The starting design is a nanobody of 118 residues, set against the copper resistance protein CopC from Mycolicibacterium.

Target sequence: MKPLRWMTAATVMTATAVLTPAIASAHDWVVATTPAENSTGPSPTQVSITYNEAVKNPEIWVIGPDHAEWTTGELKGSGASYSVALRPALIPGEYIVHWHNTSADGDEVHSQWSFTVG

Starting nanobody: QVQLQESGGGLVQPGGSLRLSCIASGRTSSLKLMGWFRQVPGKERTFVSGIVLIDDYTYYVNSVKGRFTISRDRAKNTVYLQMNSLKPEDTAVYYCAASKLRDEDKYWGQGTQVTVSS

Here is the predicted structure of the unmutated complex.
């Protein structure tokens, strides 16, 4: 007879403290970003975001690891999808992309995502 | 035109606390960033802490994380820097700064001296 032994699966699923409303709220409004949230990669020439609906009064700006703005030029796009250029020669480190818009219902909506150059 | 006025500097022993205030006046509606820089004689101004005015996102240089807290009062157009656990290396002139998006120029206050000495 072979002894039967169950592998004890650690039930770590109780760490559903994933309920971070600010982050969840941002993800509910946002369908896609470039660079991807929490990614590390080469220097992009722009950042982009696609919202879950068409928005009004969009703003996007990027703060770098030097705590300066790296966004340059005009916001491009319409409807639900927007992009903006970055200054050249991005230094390595974490960049925070801030965004703000007015939803179709007139609510002011804002959040952030990050990416790393590097 | 934007005018910035700092207050709250002074002499304190190591481990002590100070609270800096910066009142903004003039054409403040287009400001997007406010914060604090500091300068030791013979050196360039260096970033300390900043706050993004639309979303209250905060930034800190690593050497002050956990000791300094930036905050603001929207109604008073005032930004605060609570400085706890002060060290001699925090001794500097502290300048309030503000900026608009896509604008490389900053508005500066006159500075307030912080001295940490036994």
């Amino acid at each position: 007879m072979k002894p039967l032994r169950w592998m004890t699966a650690a039930t770590v699923m109780t760490a559903t403290a994933v309920l971070t409303p600010a982050i969840a709220s941002a993800h509910d409004w946002v369908v896609a970003t470039t660079p991807a949230e929490n990614s590390t990669g080469p220097s992009p020439t722009q950042v982009s975001i696609t919202y879950n609906e068409a928005v009004k009064n969009p703003e996007i700006w990027v703060i770098g690891p030097d705590h300066a703005e790296w966004t340059t030029g005009e916001l491009k796009g319409s409807g639900a999808s927007y992009s903006v250029a970055l200054r050249p020669a991005l230094i390595p480190g974490e960049y925070i992309v801030h965004w703000h818009n007015t939803s179709a219902d007139g609510d002011e909506v804002h959040s952030q995502w990050s990416f790393t150059v590097g | 035109q934007v005018q910035l006025q700092e207050s709250g500097g002074g002499l304190v022993q190591p481990g002590g606390s100070l609270r800096l205030s910066c009142i903004a006046s003039g054409r403040t509606s287009s400001l997007k960033l406010m914060g604090w820089f500091r300068q030791v004689p013979g050196k360039e101004r260096t970033f300390v802490s900043g706050i993004v005015l639309i979303d209250d996102y905060t930034y800190y240089v690593n050497s002050v994380k956990g000791r300094f807290t930036i905050s603001r009062d929207r109604a008073k157009n005032t930004v605060y820097l609570q400085m706890n656990s002060l060290k001699p290396e925090d001794t500097a002139v502290y300048y309030c700064a503000a900026s608009k998006l896509r604008d490389e120029d900053k508005y500066w206050g006159q500075g307030t001296q912080v001295t940490v000495s036994s």

Numbering runs sequentially along each chain, without an antibody scheme. The structures and every change in binding come from computation, with no measurement to confirm them.

The nanobody's CDR2 lies across target strands bearing Trp61, Ile63, Ile96, His98, His100, His110 and Gln112. CDR1 reaches the target's Glu59 and Ile63, framework residue Phe47 meets its His67, and CDR3 extends to the loop around its Glu69. Each round edits the current lead, and the edits are carried forward only if they improve on it.

What happens in CDR2 with valine in place of Tyr57, which rests on the target's Ile96, His98 and Gln112, and arginine in place of Tyr59, which touches Ile63, His67 and Ile96 and hydrogen-bonds to His98? The variant is predicted to bind worse. The pose shifts, Val57 reaches only His98, and Arg59 bonds to the target backbone at Gly64 and Glu94. These bonds apparently cannot make up for the lost aromatic cover.

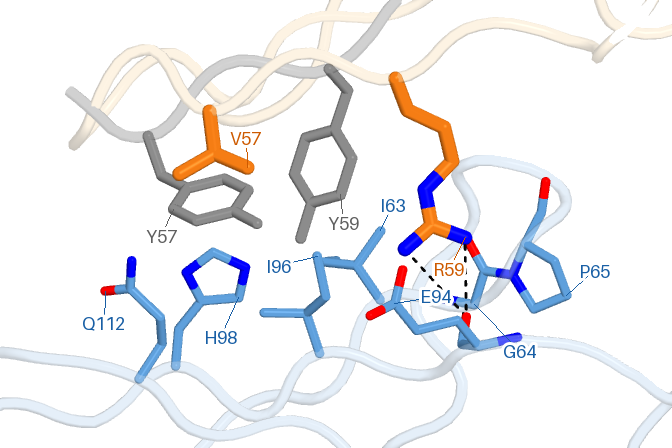
Arginine in place of Tyr59 and valine in place of Tyr57 near the target's Ile96 and His98, with old side chains gray, new ones orange and target residues blue. Each close-up shows one of several predicted models, with close polar atoms joined by dashes; a bond that most other predictions lack is treated as absent in the text.

How does the design fare with tyrosine in place of Leu33, a CDR1 contact for the target's Ile63, and asparagine in place of Tyr57? The pair is predicted to be very damaging, and no reliable pose emerges. Losing the ring over the target's Ile96 and His98 may be responsible, but the edits are not separated here.

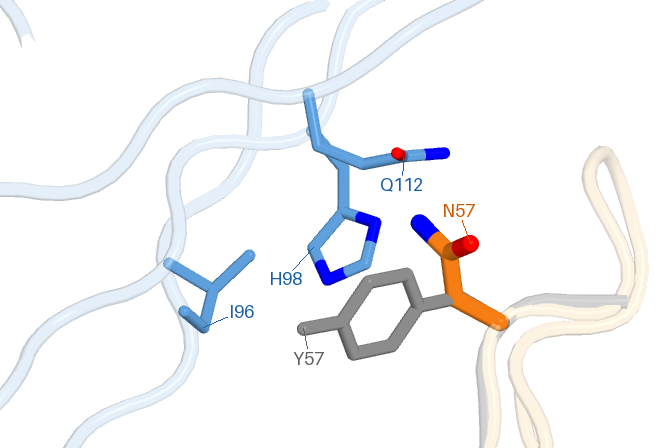
Asparagine in place of Tyr57, overlaid on the earlier pose by the target's Ile96, His98 and Gln112.

What about glutamate in place of Leu33 and arginine in place of Leu101, which lies in CDR3 against the target's Trp61 and Glu69? Predicted binding is greatly reduced, and the placement becomes uncertain. Both edits put charge beside hydrophobic target residues, which may be costly.

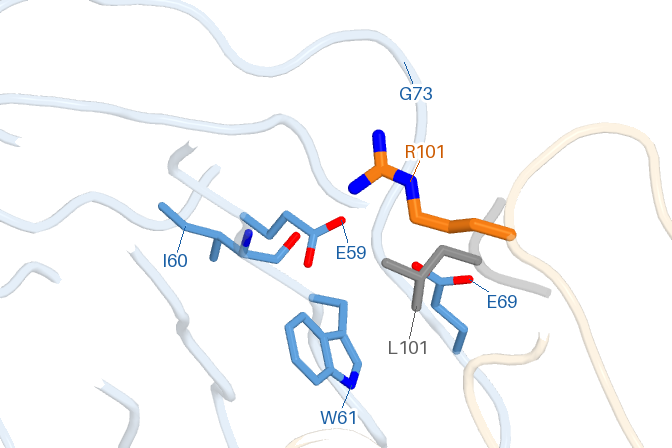
Arginine in place of Leu101, overlaid on the earlier pose by the target's Glu59, Trp61 and Glu69.

Does anything change with arginine in place of Lys32, the CDR1 salt-bridge partner of the target's Glu59, and threonine in place of Ser99, a CDR3 residue with no steady target contact? Predicted binding is improved, and this becomes the current lead. Arg32 keeps the salt bridge and Thr99 makes no lasting contact, so the contacts leave the gain unexplained.

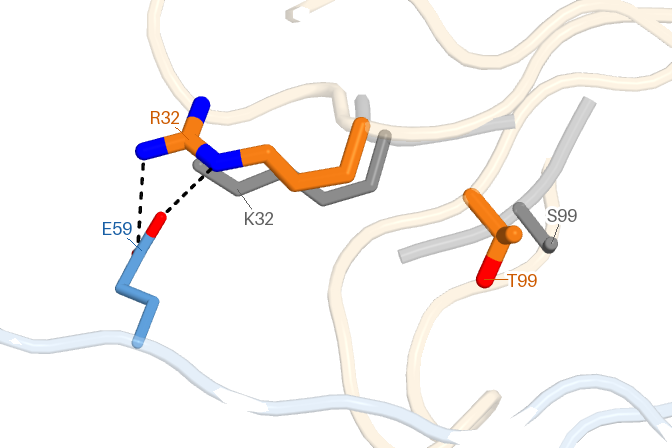
Arginine in place of Lys32 and threonine in place of Ser99, with the target's Glu59.

What follows from leucine in place of Ile54, which in the current lead's CDR2 touches the target's Trp61, His100 and His110, together with threonine in place of Tyr59? This is predicted to be very harmful, leaving no dependable pose. Threonine is probably too short to bond to the target's His98 as tyrosine does, though leucine may share the blame.

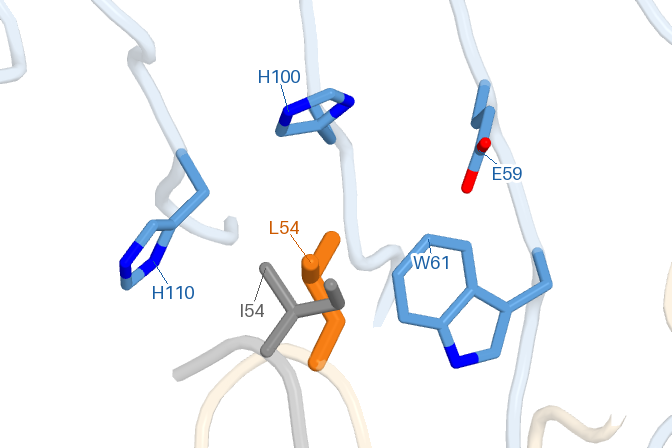
Leucine in place of Ile54, near the target's Trp61, His100 and His110.

Asp55 in CDR2 hydrogen-bonds to the target's His98 and Gln112 and touches His110. What comes of glutamate in place of Asp55, with lysine in place of Tyr57? The variant is predicted to bind far worse and cannot be placed with confidence. Long, flexible, charged side chains may sit poorly on this strand surface.

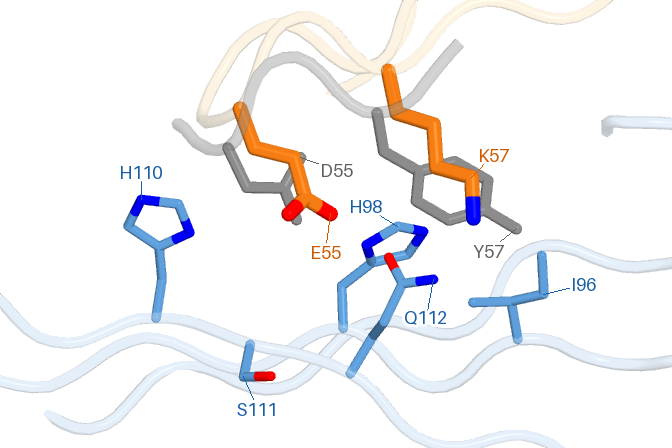
Glutamate in place of Asp55 and lysine in place of Tyr57, near the target's His98, His110 and Gln112.

And isoleucine in place of Asp55, with asparagine in place of Asp103, a CDR3 residue that only grazes the target's Glu69? Predicted binding is again sharply reduced, with no trustworthy pose. Isoleucine brings greasy bulk to a polar spot, but either edit could contribute.

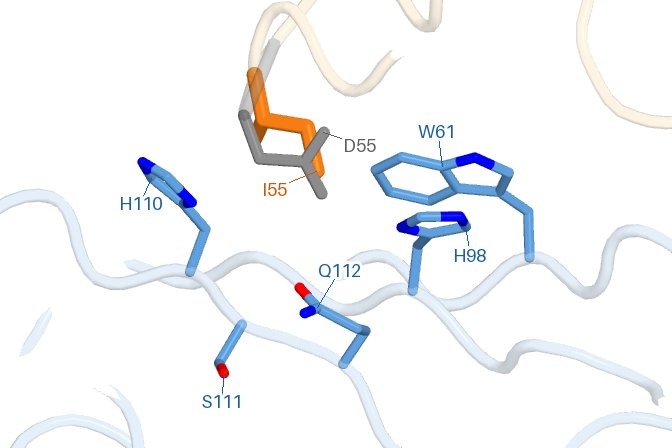
Isoleucine in place of Asp55, near the target's His98, His110 and Gln112.

In CDR3, Leu101 now lies against the target's Glu59 and Trp61. Arg102 bonds to the target backbone at Ile60 and Gly73, pairs with Glu69 and touches Thr71 and Thr72. What do isoleucine in place of Leu101 and lysine in place of Arg102 do? They are predicted to be very damaging. In a shifted pose, Ile101 loses Trp61 and Lys102 holds only a salt bridge to the target's Glu74. Lysine keeps the charge but probably cannot reproduce arginine's spread of hydrogen bonds.

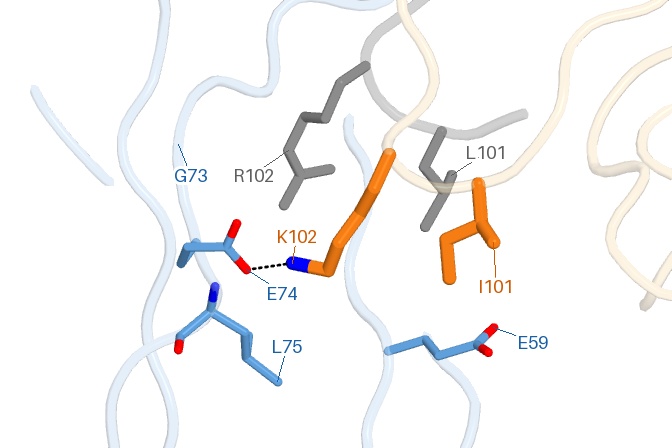
Lysine in place of Arg102 and isoleucine in place of Leu101 near the target's Glu59, Gly73 and Glu74, with the old binder overlaid on the new pose.

How about histidine in place of Leu101 alone, against those same target residues, Glu59 and Trp61? The edit is predicted to be harmful. His101 keeps both contacts and adds a bond to the target's Ile60 backbone, but the binder's Arg102 loses its salt bridge to Glu69. A new hydrogen bond may not be worth disturbing a neighbor.

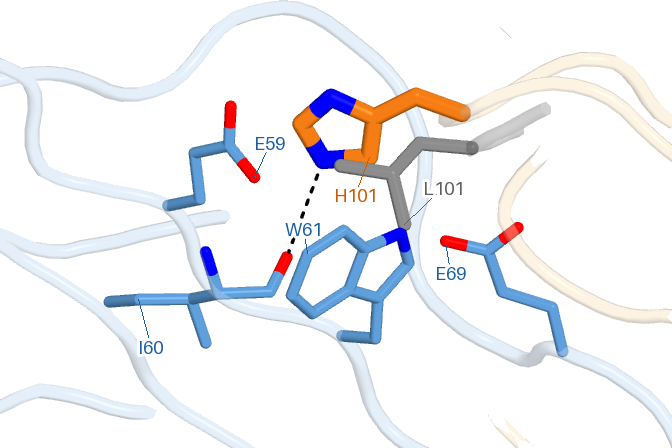
Histidine in place of Leu101, near the target's Glu59, Ile60 and Trp61.

Val52 in CDR2 sits against the target's Trp61 and His98. What is the effect of aspartate in place of Val52 and serine in place of Ile54? The design is predicted to bind much worse. The pose moves, and although Asp52 hydrogen-bonds to Trp61, Ser54 scarcely reaches it and loses the target's His100 and His110. This aromatic patch seems to prefer nonpolar cover.

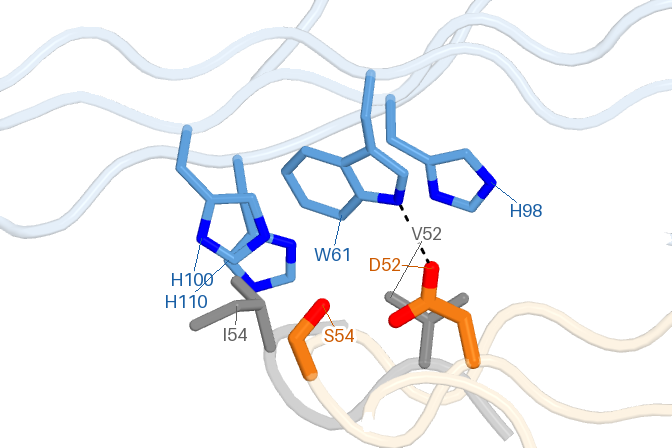
Aspartate in place of Val52 and serine in place of Ile54, near the target's Trp61, His98 and His100.

What if the only edit is phenylalanine in place of Tyr59, the residue spanning the target's Ile63, His67, Ile96 and His98? Predicted binding is greatly reduced, and no convincing pose remains. Only a hydroxyl has gone, which suggests that the hydrogen bond to His98 is central.

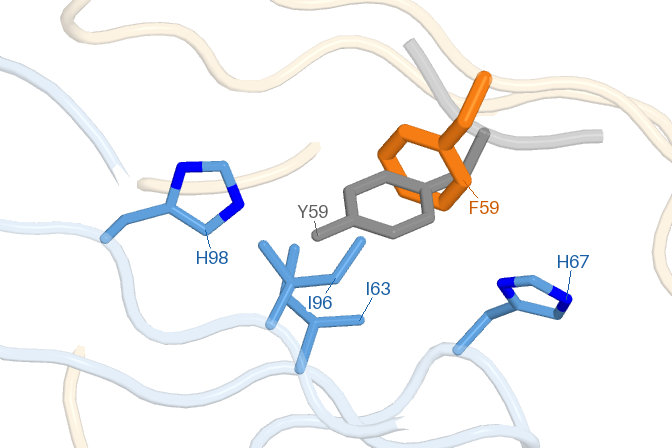
Phenylalanine in place of Tyr59, among the target's Ile63, His67, Ile96 and His98.

Where do proline in place of Val52 and arginine in place of Tyr57, both neighbors of the target's His98, take the design? They are predicted to be severely damaging, and the pose is left in doubt. Proline may distort the CDR2 backbone, and arginine may be a poor substitute for the ring.

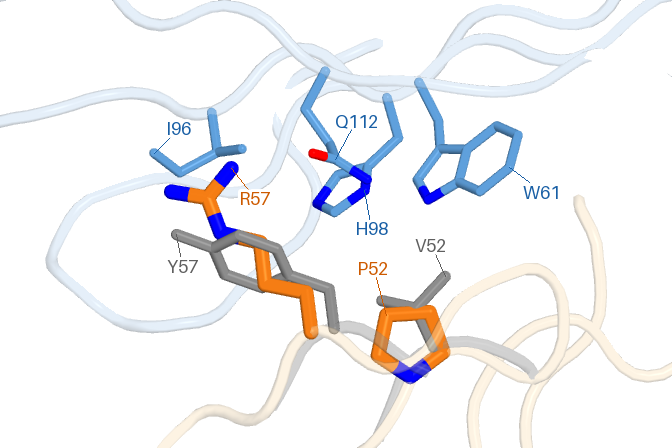
Arginine in place of Tyr57 and proline in place of Val52, overlaid on the earlier pose by the target's Trp61, Ile96 and His98.

In the current lead, Leu33 only brushes the target's Trp61 and Ile63. What results from glycine in place of Leu33, with leucine in place of Ile54? The variant is predicted to bind far worse. Gly33 has no steady contact, and Leu54 keeps the target's Trp61 and His100 but misses His110. Thinner packing at either position could be the cause.

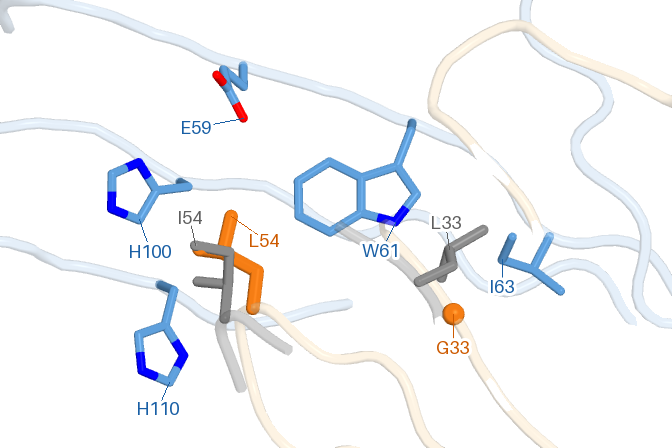
Leucine in place of Ile54 and glycine in place of Leu33, near the target's Trp61, Ile63 and His110.

What does tyrosine in place of that lightly engaged Leu33 do by itself? It is predicted to be advantageous and joins the current lead. Tyr33 settles against the target's Ile63 and His67 and hydrogen-bonds to His67, apparently filling space that leucine left open. The binder's Arg32 now rests on the target's Trp61, while Arg102 takes over the salt bridge to Glu59. The earlier loss with this tyrosine therefore points toward the accompanying asparagine at 57, though the background also differed.

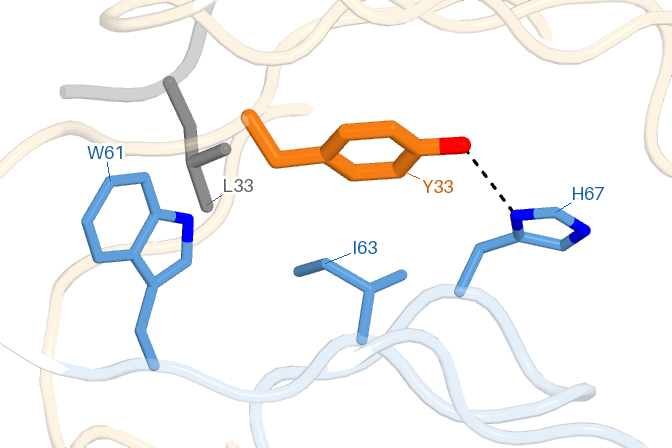
Tyrosine in place of Leu33, near the target's Trp61, Ile63 and His67.

What of serine in place of Tyr33, and serine in place of Tyr57, which now touches the target's His98 and Gln112? Predicted binding is heavily reduced, with no well-defined pose. Serine offers a hydroxyl but presumably lacks the reach and surface of either ring.

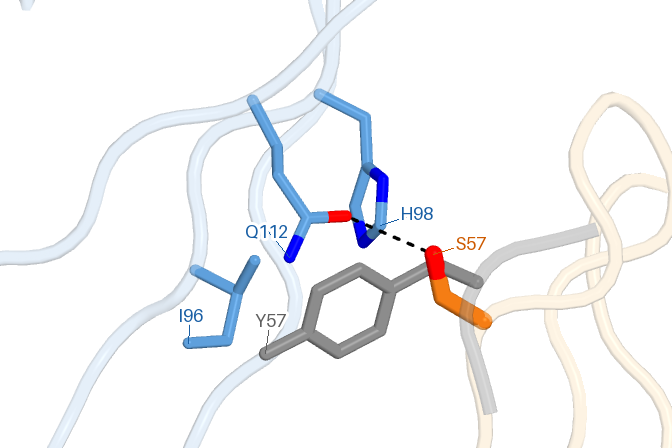
Serine in place of Tyr57, near the target's Ile96, His98 and Gln112.

Glu104 in CDR3 forms a salt bridge with Arg87 on a target loop. How does glutamine in place of Glu104 compare? Predicted binding is essentially unchanged, so the current lead stays. Gln104 still lies against Arg87 and hydrogen-bonds to it, suggesting that the charge is dispensable.

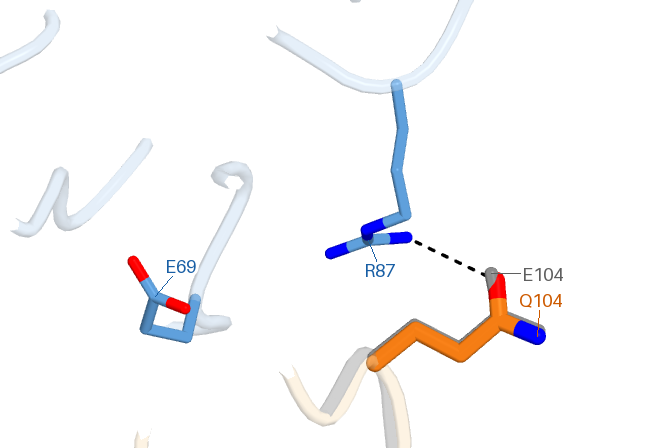
Glutamine in place of Glu104, with the target's Glu69 and Arg87.

What happens with phenylalanine in place of Val52, beside the target's Trp61 and His98? The edit is predicted to be very harmful. Phe52 keeps those contacts and adds the target's Ile63, but the binder's Tyr59 loses both Ile63 and its hydrogen bond to His98. The larger ring probably crowds out a more valuable neighbor.

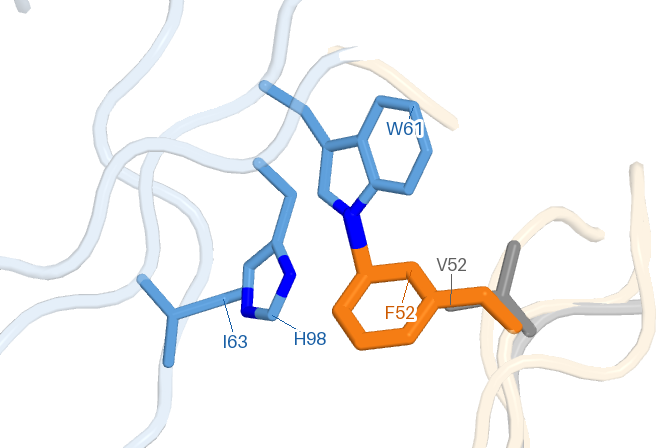
Phenylalanine in place of Val52 near the target's Trp61, Ile63 and His98, with the old binder overlaid on the new pose.

Lys106 in CDR3 bonds to the target's Asp66 backbone and touches His67. How do arginine in place of Lys106 and isoleucine in place of Asp55 fare together? The design is predicted to bind worse. Ile55 touches the target's His98 and His110 without aspartate's hydrogen bonds, while Arg106 keeps the backbone bond but leaves His67. Either change might account for the decline.

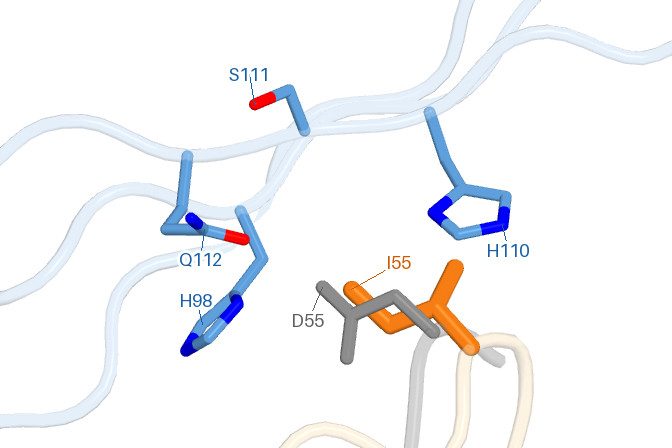
Isoleucine in place of Asp55, beside the target's His98, His110 and Gln112.

What about serine in place of Asp55, which bonds to the target's His98 and Gln112, with proline in place of Glu104, the partner of its Arg87? The pair is predicted to be helpful and becomes the current lead. Ser55 touches only His110 and Pro104 rests on Arg87, so the hydrogen bonds and salt bridge are gone. The binder's Ile54 and Tyr57, however, gain contact with the target's His110 and Ile96, respectively. A small serine may let CDR2 settle, or proline may stiffen CDR3, but neither is tested alone.

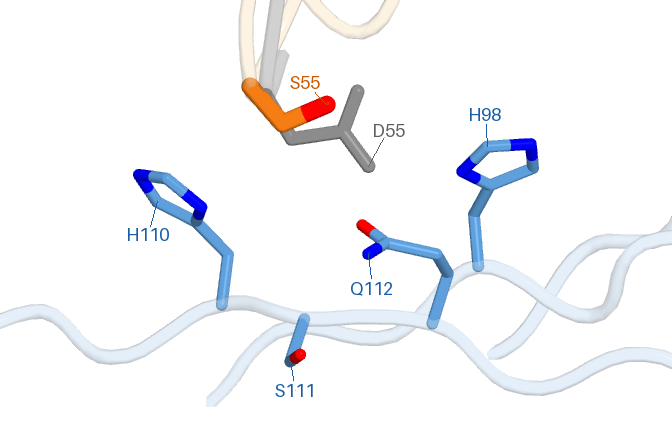
Serine in place of Asp55, near the target's His98, His110 and Gln112.

This design is the best overall. It carries Arg32, Tyr33, Ser55, Thr99 and Pro104, has a confidently modelled interface, and is predicted to bind far better than the start.

Final nanobody: QVQLQESGGGLVQPGGSLRLSCIASGRTSSLRYMGWFRQVPGKERTFVSGIVLISDYTYYVNSVKGRFTISRDRAKNTVYLQMNSLKPEDTAVYYCAATKLRDPDKYWGQGTQVTVSS

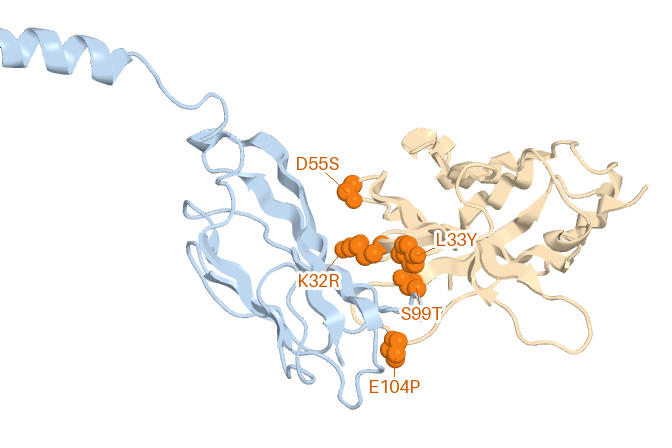
The whole final complex, with the target pale blue, the binder pale orange and side chains that differ from the start as orange spheres.

The predictions favor a binder that covers the target's strands around Trp61 and His98 with closely fitted side chains. The best-supported choices are tyrosine at binder position 59, with its hydrogen bond to the target's His98, and tyrosine at 33, against the target's Ile63 and His67. Position 52 suits a small nonpolar residue such as valine, and 101 does better with leucine than histidine. Ile54, Tyr57 and Arg102 also appear to carry the interface, the last through bonds to the target backbone, though these three are only ever changed alongside another edit. At the edges, 104 needs no charge, and 55 can be small and polar.

The predictions argue against removing the tyrosine rings or the hydroxyl at 59, adding bulk at 52, and putting polar or charged residues in place of the nonpolar cover on the target's Trp61. They also discourage gaining a contact at the expense of the bonds made by the binder's Tyr59 or Arg102.